The nanobody covered a mixed surface on a Cytophagales protein annotated as thymidylate synthase, where exposed strands and their connecting loops lay beside a group of helices. All structures and outcomes described here came from computation, and none was measured experimentally.

Target sequence: MSSPENIKYQLSPRLVASDVAGETVILDYEAGKYFGLEGVGGFVWSLIQKKGPVSLADLCGEVMVEYDVDEGTCMDDLQALMTNLKENGLIEVSS

Starting nanobody sequence: QVQLQESGGGLVQAGGSLRLSCTVSGRTSSDYRMGWFRQAAGKGREFVAAMNWGTGSTYHTDSVKGRFTISKDSAKNTMYLQMNSLKPEDTAVYYCAHGEAYGGYFLWYPFDNWGQGTQVTVSS

The predicted pose of the binder on its target:
Amino acid sequence: MSSPENIKYQLSPRLVASDVAGETVILDYEAGKYFGLEGVGGFVWSLIQKKGPVSLADLCGEVMVEYDVDEGTCMDDLQALMTNLKENGLIEVSS
Amino acid sequence: QVQLQESGGGLVQAGGSLRLSCTVSGRTSSDYRMGWFRQAAGKGREFVAAMNWGTGSTYHTDSVKGRFTISKDSAKNTMYLQMNSLKPEDTAVYYCAHGEAYGGYFLWYPFDNWGQGTQVTVSS
Repeated sequence: MSSPENIKYQLSPRLVASDVAGETVILDYEAGKYFGLEGVGGFVWSLIQKKGPVSLADLCGEVMVEYDVDEGTCMDDLQALMTNLKENGLIEVSS
Repeated sequence: QVQLQESGGGLVQAGGSLRLSCTVSGRTSSDYRMGWFRQAAGKGREFVAAMNWGTGSTYHTDSVKGRFTISKDSAKNTMYLQMNSLKPEDTAVYYCAHGEAYGGYFLWYPFDNWGQGTQVTVSS
């Protein structure tokens, strides 16, 4: 199994995203589909926007600075989010 | 299957007000989001406002903050968009949308169900 910490992610070039006060992101992607993110998910999206391409390990480190979550939970939930975002065309793998 | 029906669109002068309604029927989970989107002629569709149906928490895009207010009447299964201080750039077809929420800390929700839209036209 590939190490997911080494994979880097960046925003899809086709995105049209609304700015969001706080931690909620509403995304306009491909063919009028929309995807909402709240809480830690919104924070992660902002990190990818500002710092992409970025790895899971880097994202998890940033989340743990801001939120009281253990590393195992953070990596598991982050991997599930990134998989879902990738499957929906919102992010892409850069390496 | 969730079904959404918008109403309340129309023609209004700049500075005026309208209230849109979206009636929700059919099966849905207990954890979902409702939203308002709009699309002006020749433009892409854009987010306007959303609501966590259970908690009542609301979110508005910056261009409508202070002018538009999303709300609900749970007894009528109806979401509203109160639009005040309307401007010609608010002219668009307005859609309501519904999305089921997923995930724990990393909560996400795709907006998979849409109404047919209601036209709002703001004259100068």

Residues were numbered sequentially along each chain, without an antibody numbering scheme. Initially, the binder's CDR3 paired its backbone with target Y34, G36 and E38 and reached across to the helices, while framework residues rested on target I26 and Y34. Each mutant was built on the best design so far, the current lead, and compared with it. All edits were made in the binder.

The first mutant was Y59D+Y105F. In CDR2, Y59 had rested on target T24, and in CDR3, Y105 had touched target T73. The pair was computed to be favorable, and the mutant became the current lead. D59 lay against target V20 and A21, despite the nearby negative charge of E23. F105 settled among target V40, Y67, V69 and D77, with a backbone hydrogen bond to D77. Losing the hydroxyl may have suited this largely nonpolar patch, although neither edit was tested alone.

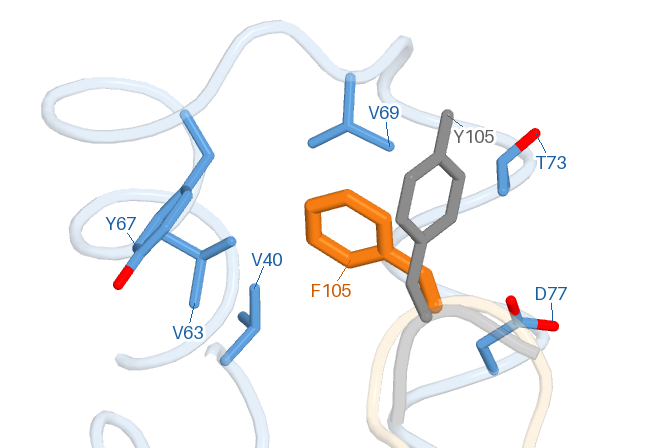
Y105F near target V40, Y67, V69, T73 and D77, with the old side chain in gray, the new one in orange and the target in blue. The close-ups each come from a single predicted structure, whose polar contacts are dashed; the description keeps to bonds found in a majority of the models.

F105V+Y109L replaced that phenylalanine and a CDR3 tyrosine that lay over target G36 and E38 and hydrogen-bonded to E23. Predicted binding was far weaker. No reliable binding arrangement emerged, so the cost of removing the two rings could not be traced to particular contacts.

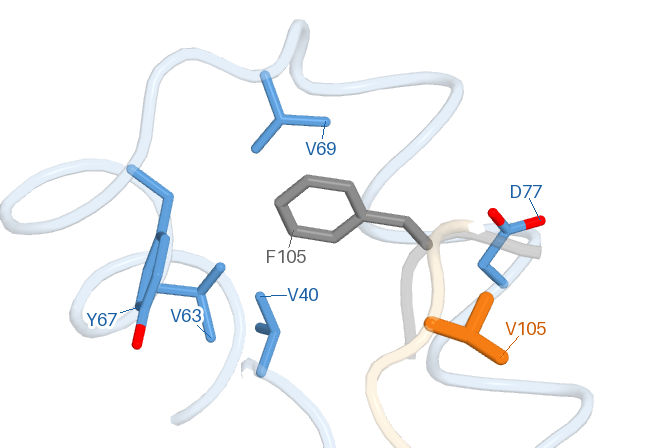
F105V, superimposed on the earlier design's pose, near target V40, V63, Y67, V69 and D77.

F106V shortened a CDR3 side chain that reached among the target's helices, touching V40, G41, V44, V63, C74, D77, L78 and L81. The mutant scored level with the current lead and was not kept. Valine retained V40, D77, L78 and L81 and added a backbone hydrogen bond to D77, suggesting that the ring's deeper reach was dispensable.

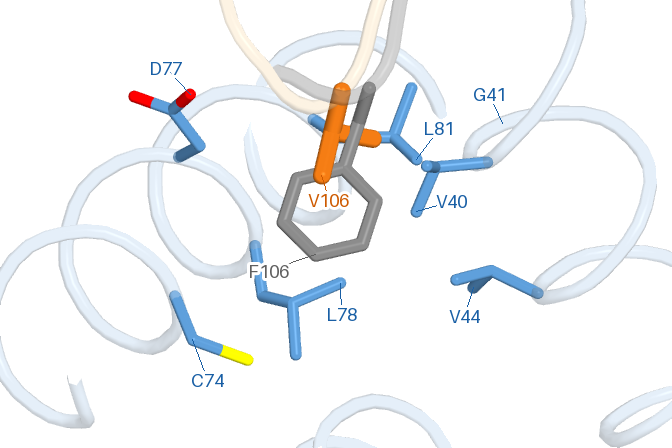
F106V among target V40, V44, C74, D77, L78 and L81.

In W108M+Y109H, the tyrosine over target G36 and E38 changed along with a CDR3 tryptophan that covered target F35, L81 and N84. This combination was computed to be unfavorable. H109 preserved the G36 and E38 contacts, but M108 no longer reached F35. A flexible methionine may have covered this patch less well than a broad indole, though the histidine could also have contributed.

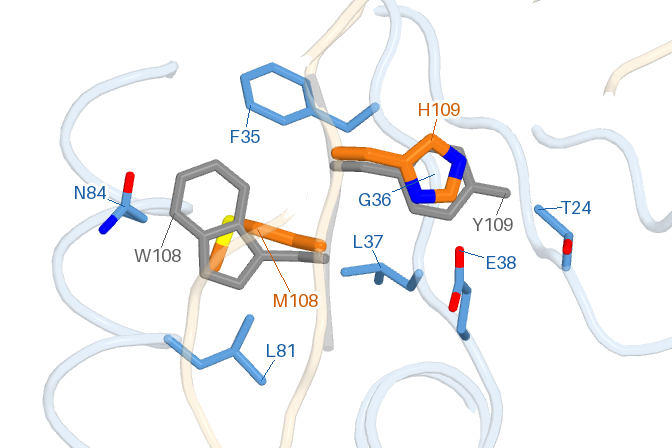
W108M+Y109H beside target F35, G36, E38, L81 and N84.

Y109T removed the same tyrosine's ring from target G36 and E38, along with its bond to E23. Predicted binding was essentially unchanged, and the current lead stayed. Threonine kept only the backbone hydrogen bond to G36, while binder D59 gained one to the backbone of target E23. A ring was apparently not essential here.

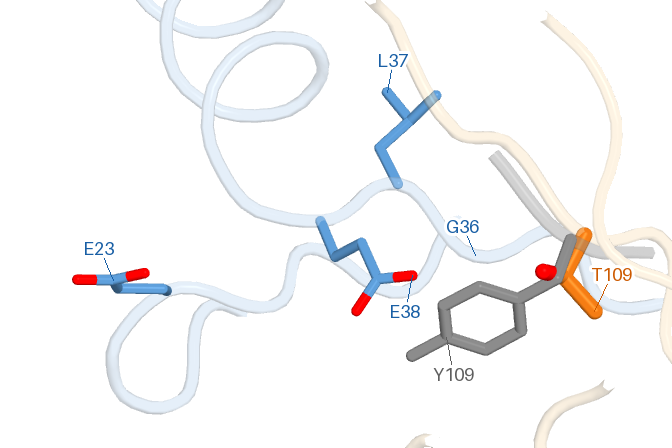
Y109T near target E23, G36, L37 and E38.

Y109L+P110A altered that tyrosine and the following proline, which sat on target F35. The mutant was expected to be a weaker binder. A110 still touched F35, and L109 held G36 but lost E23 and E38. Since threonine had shed those contacts harmlessly, their loss did not explain the result.

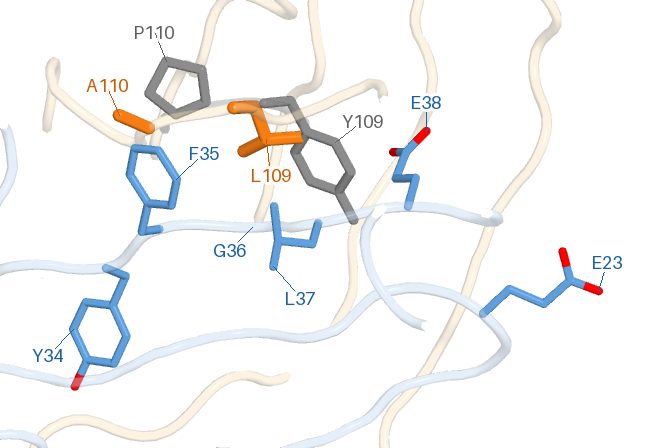
Y109L+P110A beside target E23, F35, G36 and E38.

A50V+F106V combined an edit at a CDR2 alanine, which had no consistent target contact, with shortening of the phenylalanine between the helices. It scored above the current lead, and both edits were carried forward. V50 reached target T24, and V106 behaved as before. Nearby, binder D59 gained contact with target G22, and binder T61 hydrogen-bonded to target D19. Because F106V alone had been neutral, the gain probably came from V50 filling space beside T24.

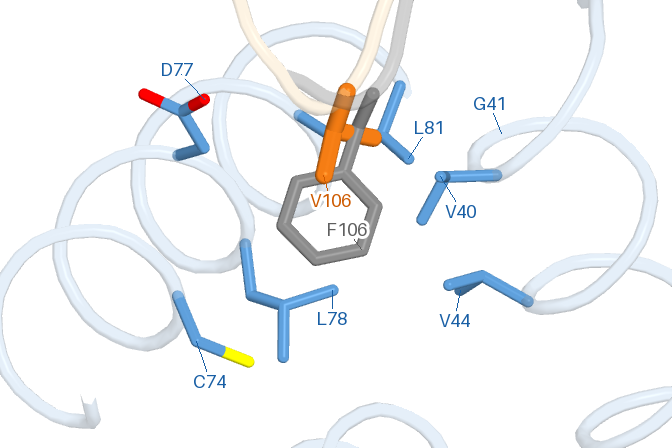
F106V, made together with A50V, among target V40, C74, D77, L78 and L81.

Y109L was then tested alone, replacing a tyrosine that now both touched and hydrogen-bonded to target E38 while pairing with G36. The edit was computed to be strongly unfavorable. Leucine kept G36 but lost E38, and further along the interface, binder V106 lost its bond to target D77 and binder W108 its contact with target A80. Given the earlier tolerance of threonine, leucine's shape may have unsettled the loop.

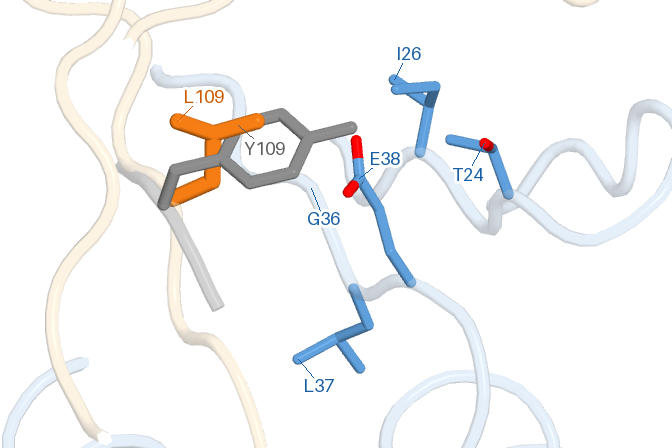
Y109L near target I26, G36, L37 and E38.

P110V exchanged the proline on target F35 for another small nonpolar residue. Predicted binding was stronger, so valine was retained. It also rested on F35, and binder D59 gained a hydrogen bond to the backbone of target T24, although the T61 bond to target D19 disappeared. Release from proline's backbone constraint may have let CDR3 sit better, but the local contacts showed no clear cause.

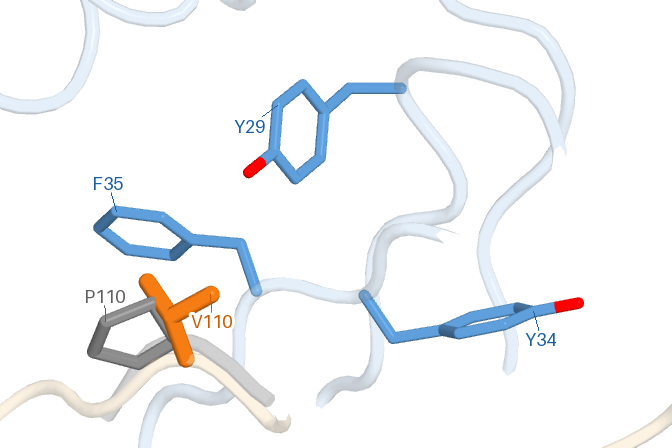
P110V beside target Y29, Y34 and F35.

R33T+D59Y changed two charged residues. R33 in CDR1 had formed a salt bridge with target E38, while D59 had lain against target A21, G22 and T24, hydrogen-bonding to the E23 and T24 backbone and the T24 side chain. The mutant scored far below the current lead. T33 only grazed E38, and Y59 touched A21 and T24 without those bonds. Either loss of polar pairing could have been costly.

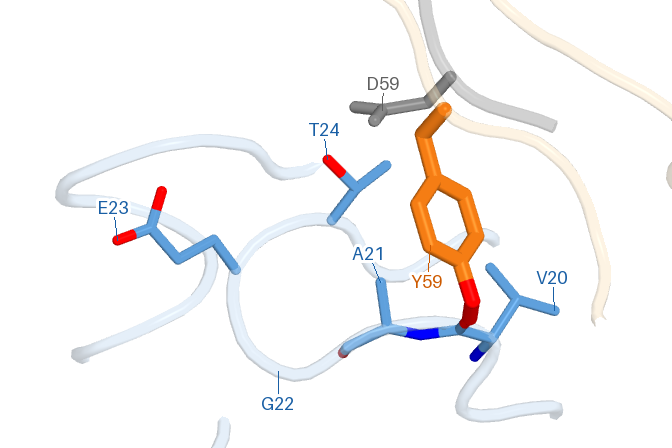
D59Y, made together with R33T, beside target A21, G22, E23 and T24.

G104N+Y109L involved a CDR3 glycine at the fringe of target D77 and the tyrosine over G36 and E38. A weaker binder was expected from this pair. The contacts at both positions were essentially unchanged and offered no explanation, although the outcome agreed with the earlier leucine mutants.

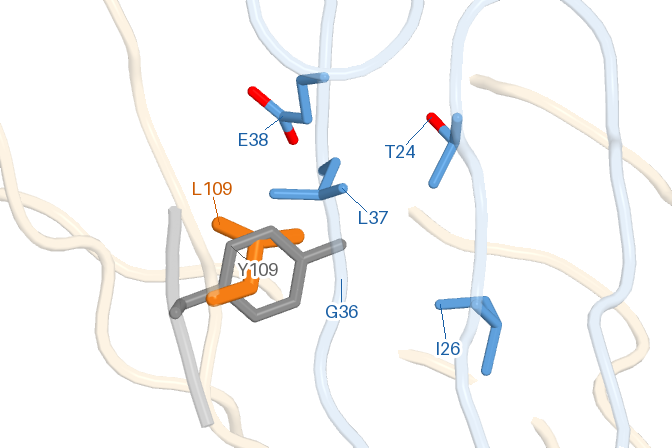
Y109L, made together with G104N, near target I26, G36 and E38.

L107S+Y109F changed the same tyrosine and a CDR3 leucine that only brushed target G36, L37, E38 and G41. This mutant was expected to be a stronger binder and became the current lead. S107 remained peripheral, whereas F109 added target I26 to its G36 and E38 contacts. Binder W114 also gained a hydrogen bond to the backbone of target G32. Phenylalanine may have suited the nonpolar I26, and serine removed a little-used hydrophobic group, but their contributions were not separated.

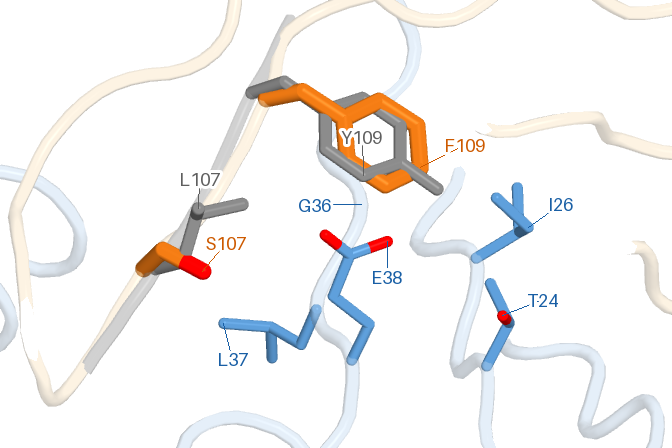
L107S+Y109F near target I26, G36, L37 and E38.

F111Y added a hydroxyl to a CDR3 residue whose backbone paired with target Y34. It scored below the current lead. Y111 kept the pairing and touched target I26 and Y34, but binder F109 lost I26, so the two rings may have competed for the same space.

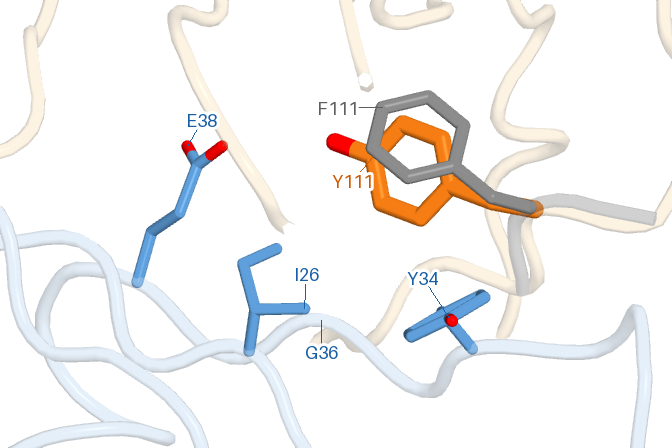
F111Y beside target I26, Y34 and G36.

D59Y+V110P restored two starting residues, replacing the aspartate bonded to target E23 and T24 and the valine on F35. Predicted binding was much weaker. P110 still touched F35, but Y59 again lacked the hydrogen bonds, and binder V50 lost target T24. Undoing the favorable P110V probably accounted for some of the drop, and bulk at position 59 may have added to it.

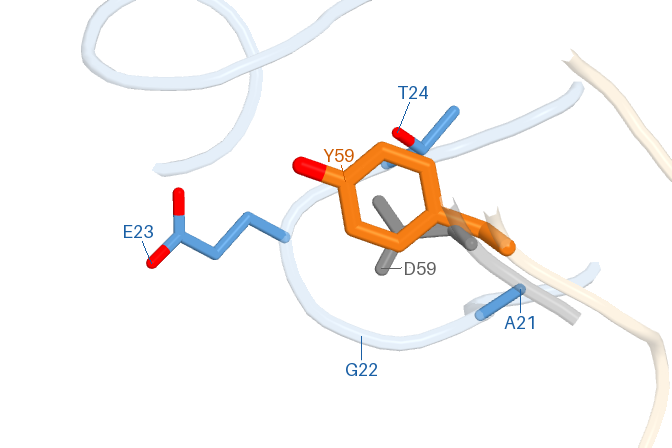
D59Y, made together with V110P, beside target A21, G22, E23 and T24.

R33Y+F109S replaced the arginine paired with target E38 and the ring over I26, G36 and E38. The combination was computed to be highly unfavorable. Y33 touched E38 but could not form a salt bridge, and S109 kept only its backbone bond to G36. The earlier neutrality of threonine at 109 cast suspicion on the lost charge, without isolating it.

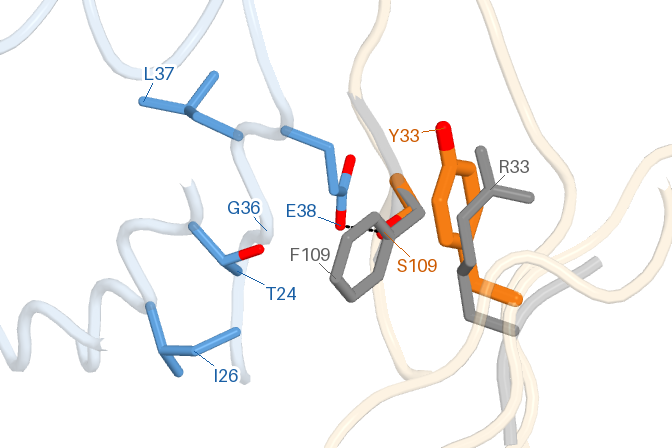
F109S, made together with R33Y, near target I26, G36 and E38.

R33K+G104S changed that arginine again, together with the glycine near target D77. The mutant was expected to bind more weakly. K33 preserved the salt bridge and S104 hydrogen-bonded to D77, yet binder F109 lost target E38. Arginine's geometry or glycine's flexibility may have mattered.

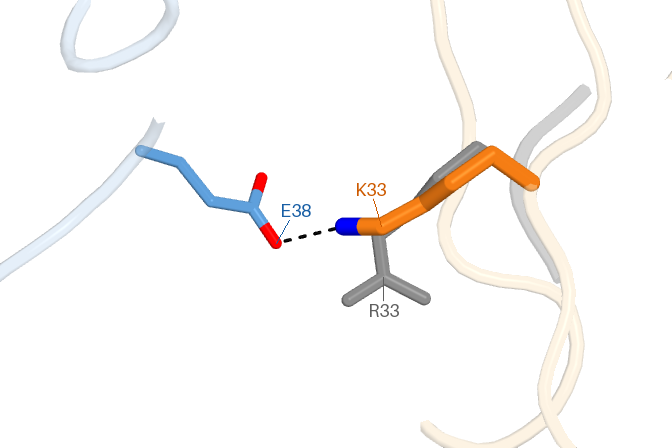
R33K, made together with G104S, beside target E38.

F105N put a small polar residue in place of the ring nestled against target V40, V63, Y67 and V69. It scored far below the current lead. Asparagine hydrogen-bonded to target D77 but left that patch uncovered, and binder W108 lost target A80 and L81. The ring therefore appeared to anchor this end of CDR3.

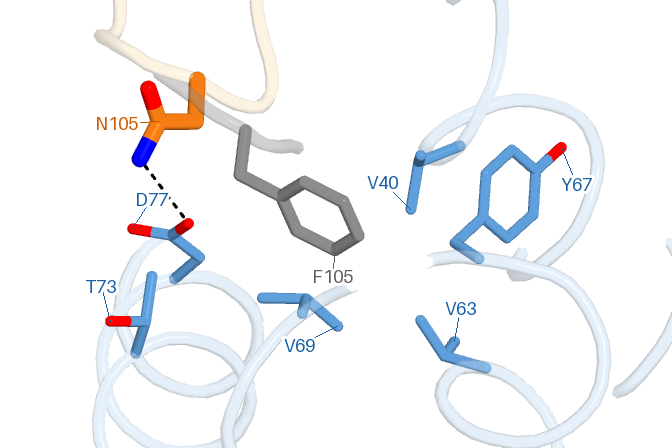
F105N near target V40, V63, Y67, V69 and D77.

V106I lengthened the valine that touched target V40, D77 and L81. The edit was computed to be neutral and was not adopted. Isoleucine added target L78 and kept the backbone bond to D77, consistent with a site that accepted nonpolar residues of several sizes.

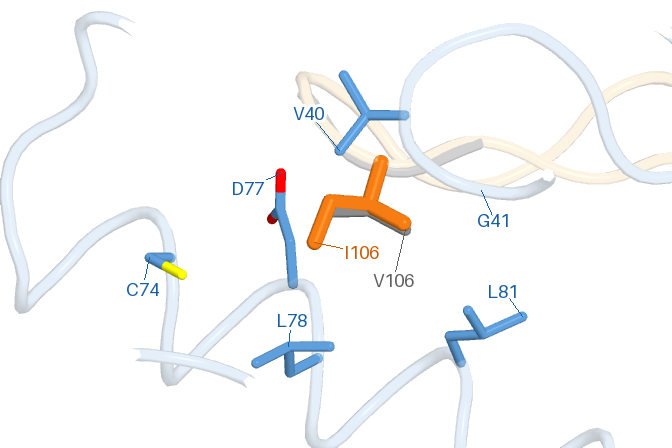
V106I among target V40, D77, L78 and L81.

The best design overall carried A50V+Y59D+Y105F+F106V+L107S+Y109F+P110V. Its interface was modelled with confidence, and its predicted binding was far stronger than that of the starting nanobody.

Final nanobody sequence: QVQLQESGGGLVQAGGSLRLSCTVSGRTSSDYRMGWFRQAAGKGREFVAVMNWGTGSTDHTDSVKGRFTISKDSAKNTMYLQMNSLKPEDTAVYYCAHGEAYGGFVSWFVFDNWGQGTQVTVSS

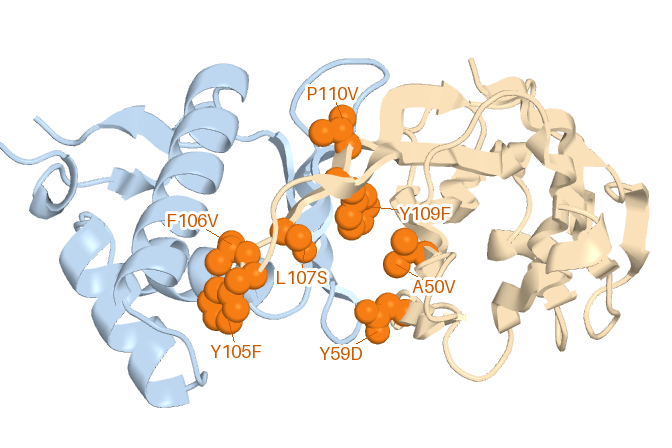
The final complex, with the target in pale blue, the binder in pale orange and the side chains that differ from the start as orange spheres.

Taken together, the predictions favored a CDR3 that paired its backbone with target Y34 and G36 and extended hydrophobic side chains toward the helices. The clearest side-chain preference was for phenylalanine at binder position 105, against target V40, V63, Y67 and V69. Valine, isoleucine or phenylalanine served at 106, and valine was preferred to proline at 110, on target F35. With evidence only from combined edits, the predictions also favored W108 over target F35 and L81, F109 near target I26, V50 against target T24, D59 bonding to the target's E23–T24 backbone and R33 opposite target E38. They argued against asparagine at 105, leucine at 109 and tyrosine at 111 and, less directly, against replacing R33 or G104 or returning a bulky ring to position 59.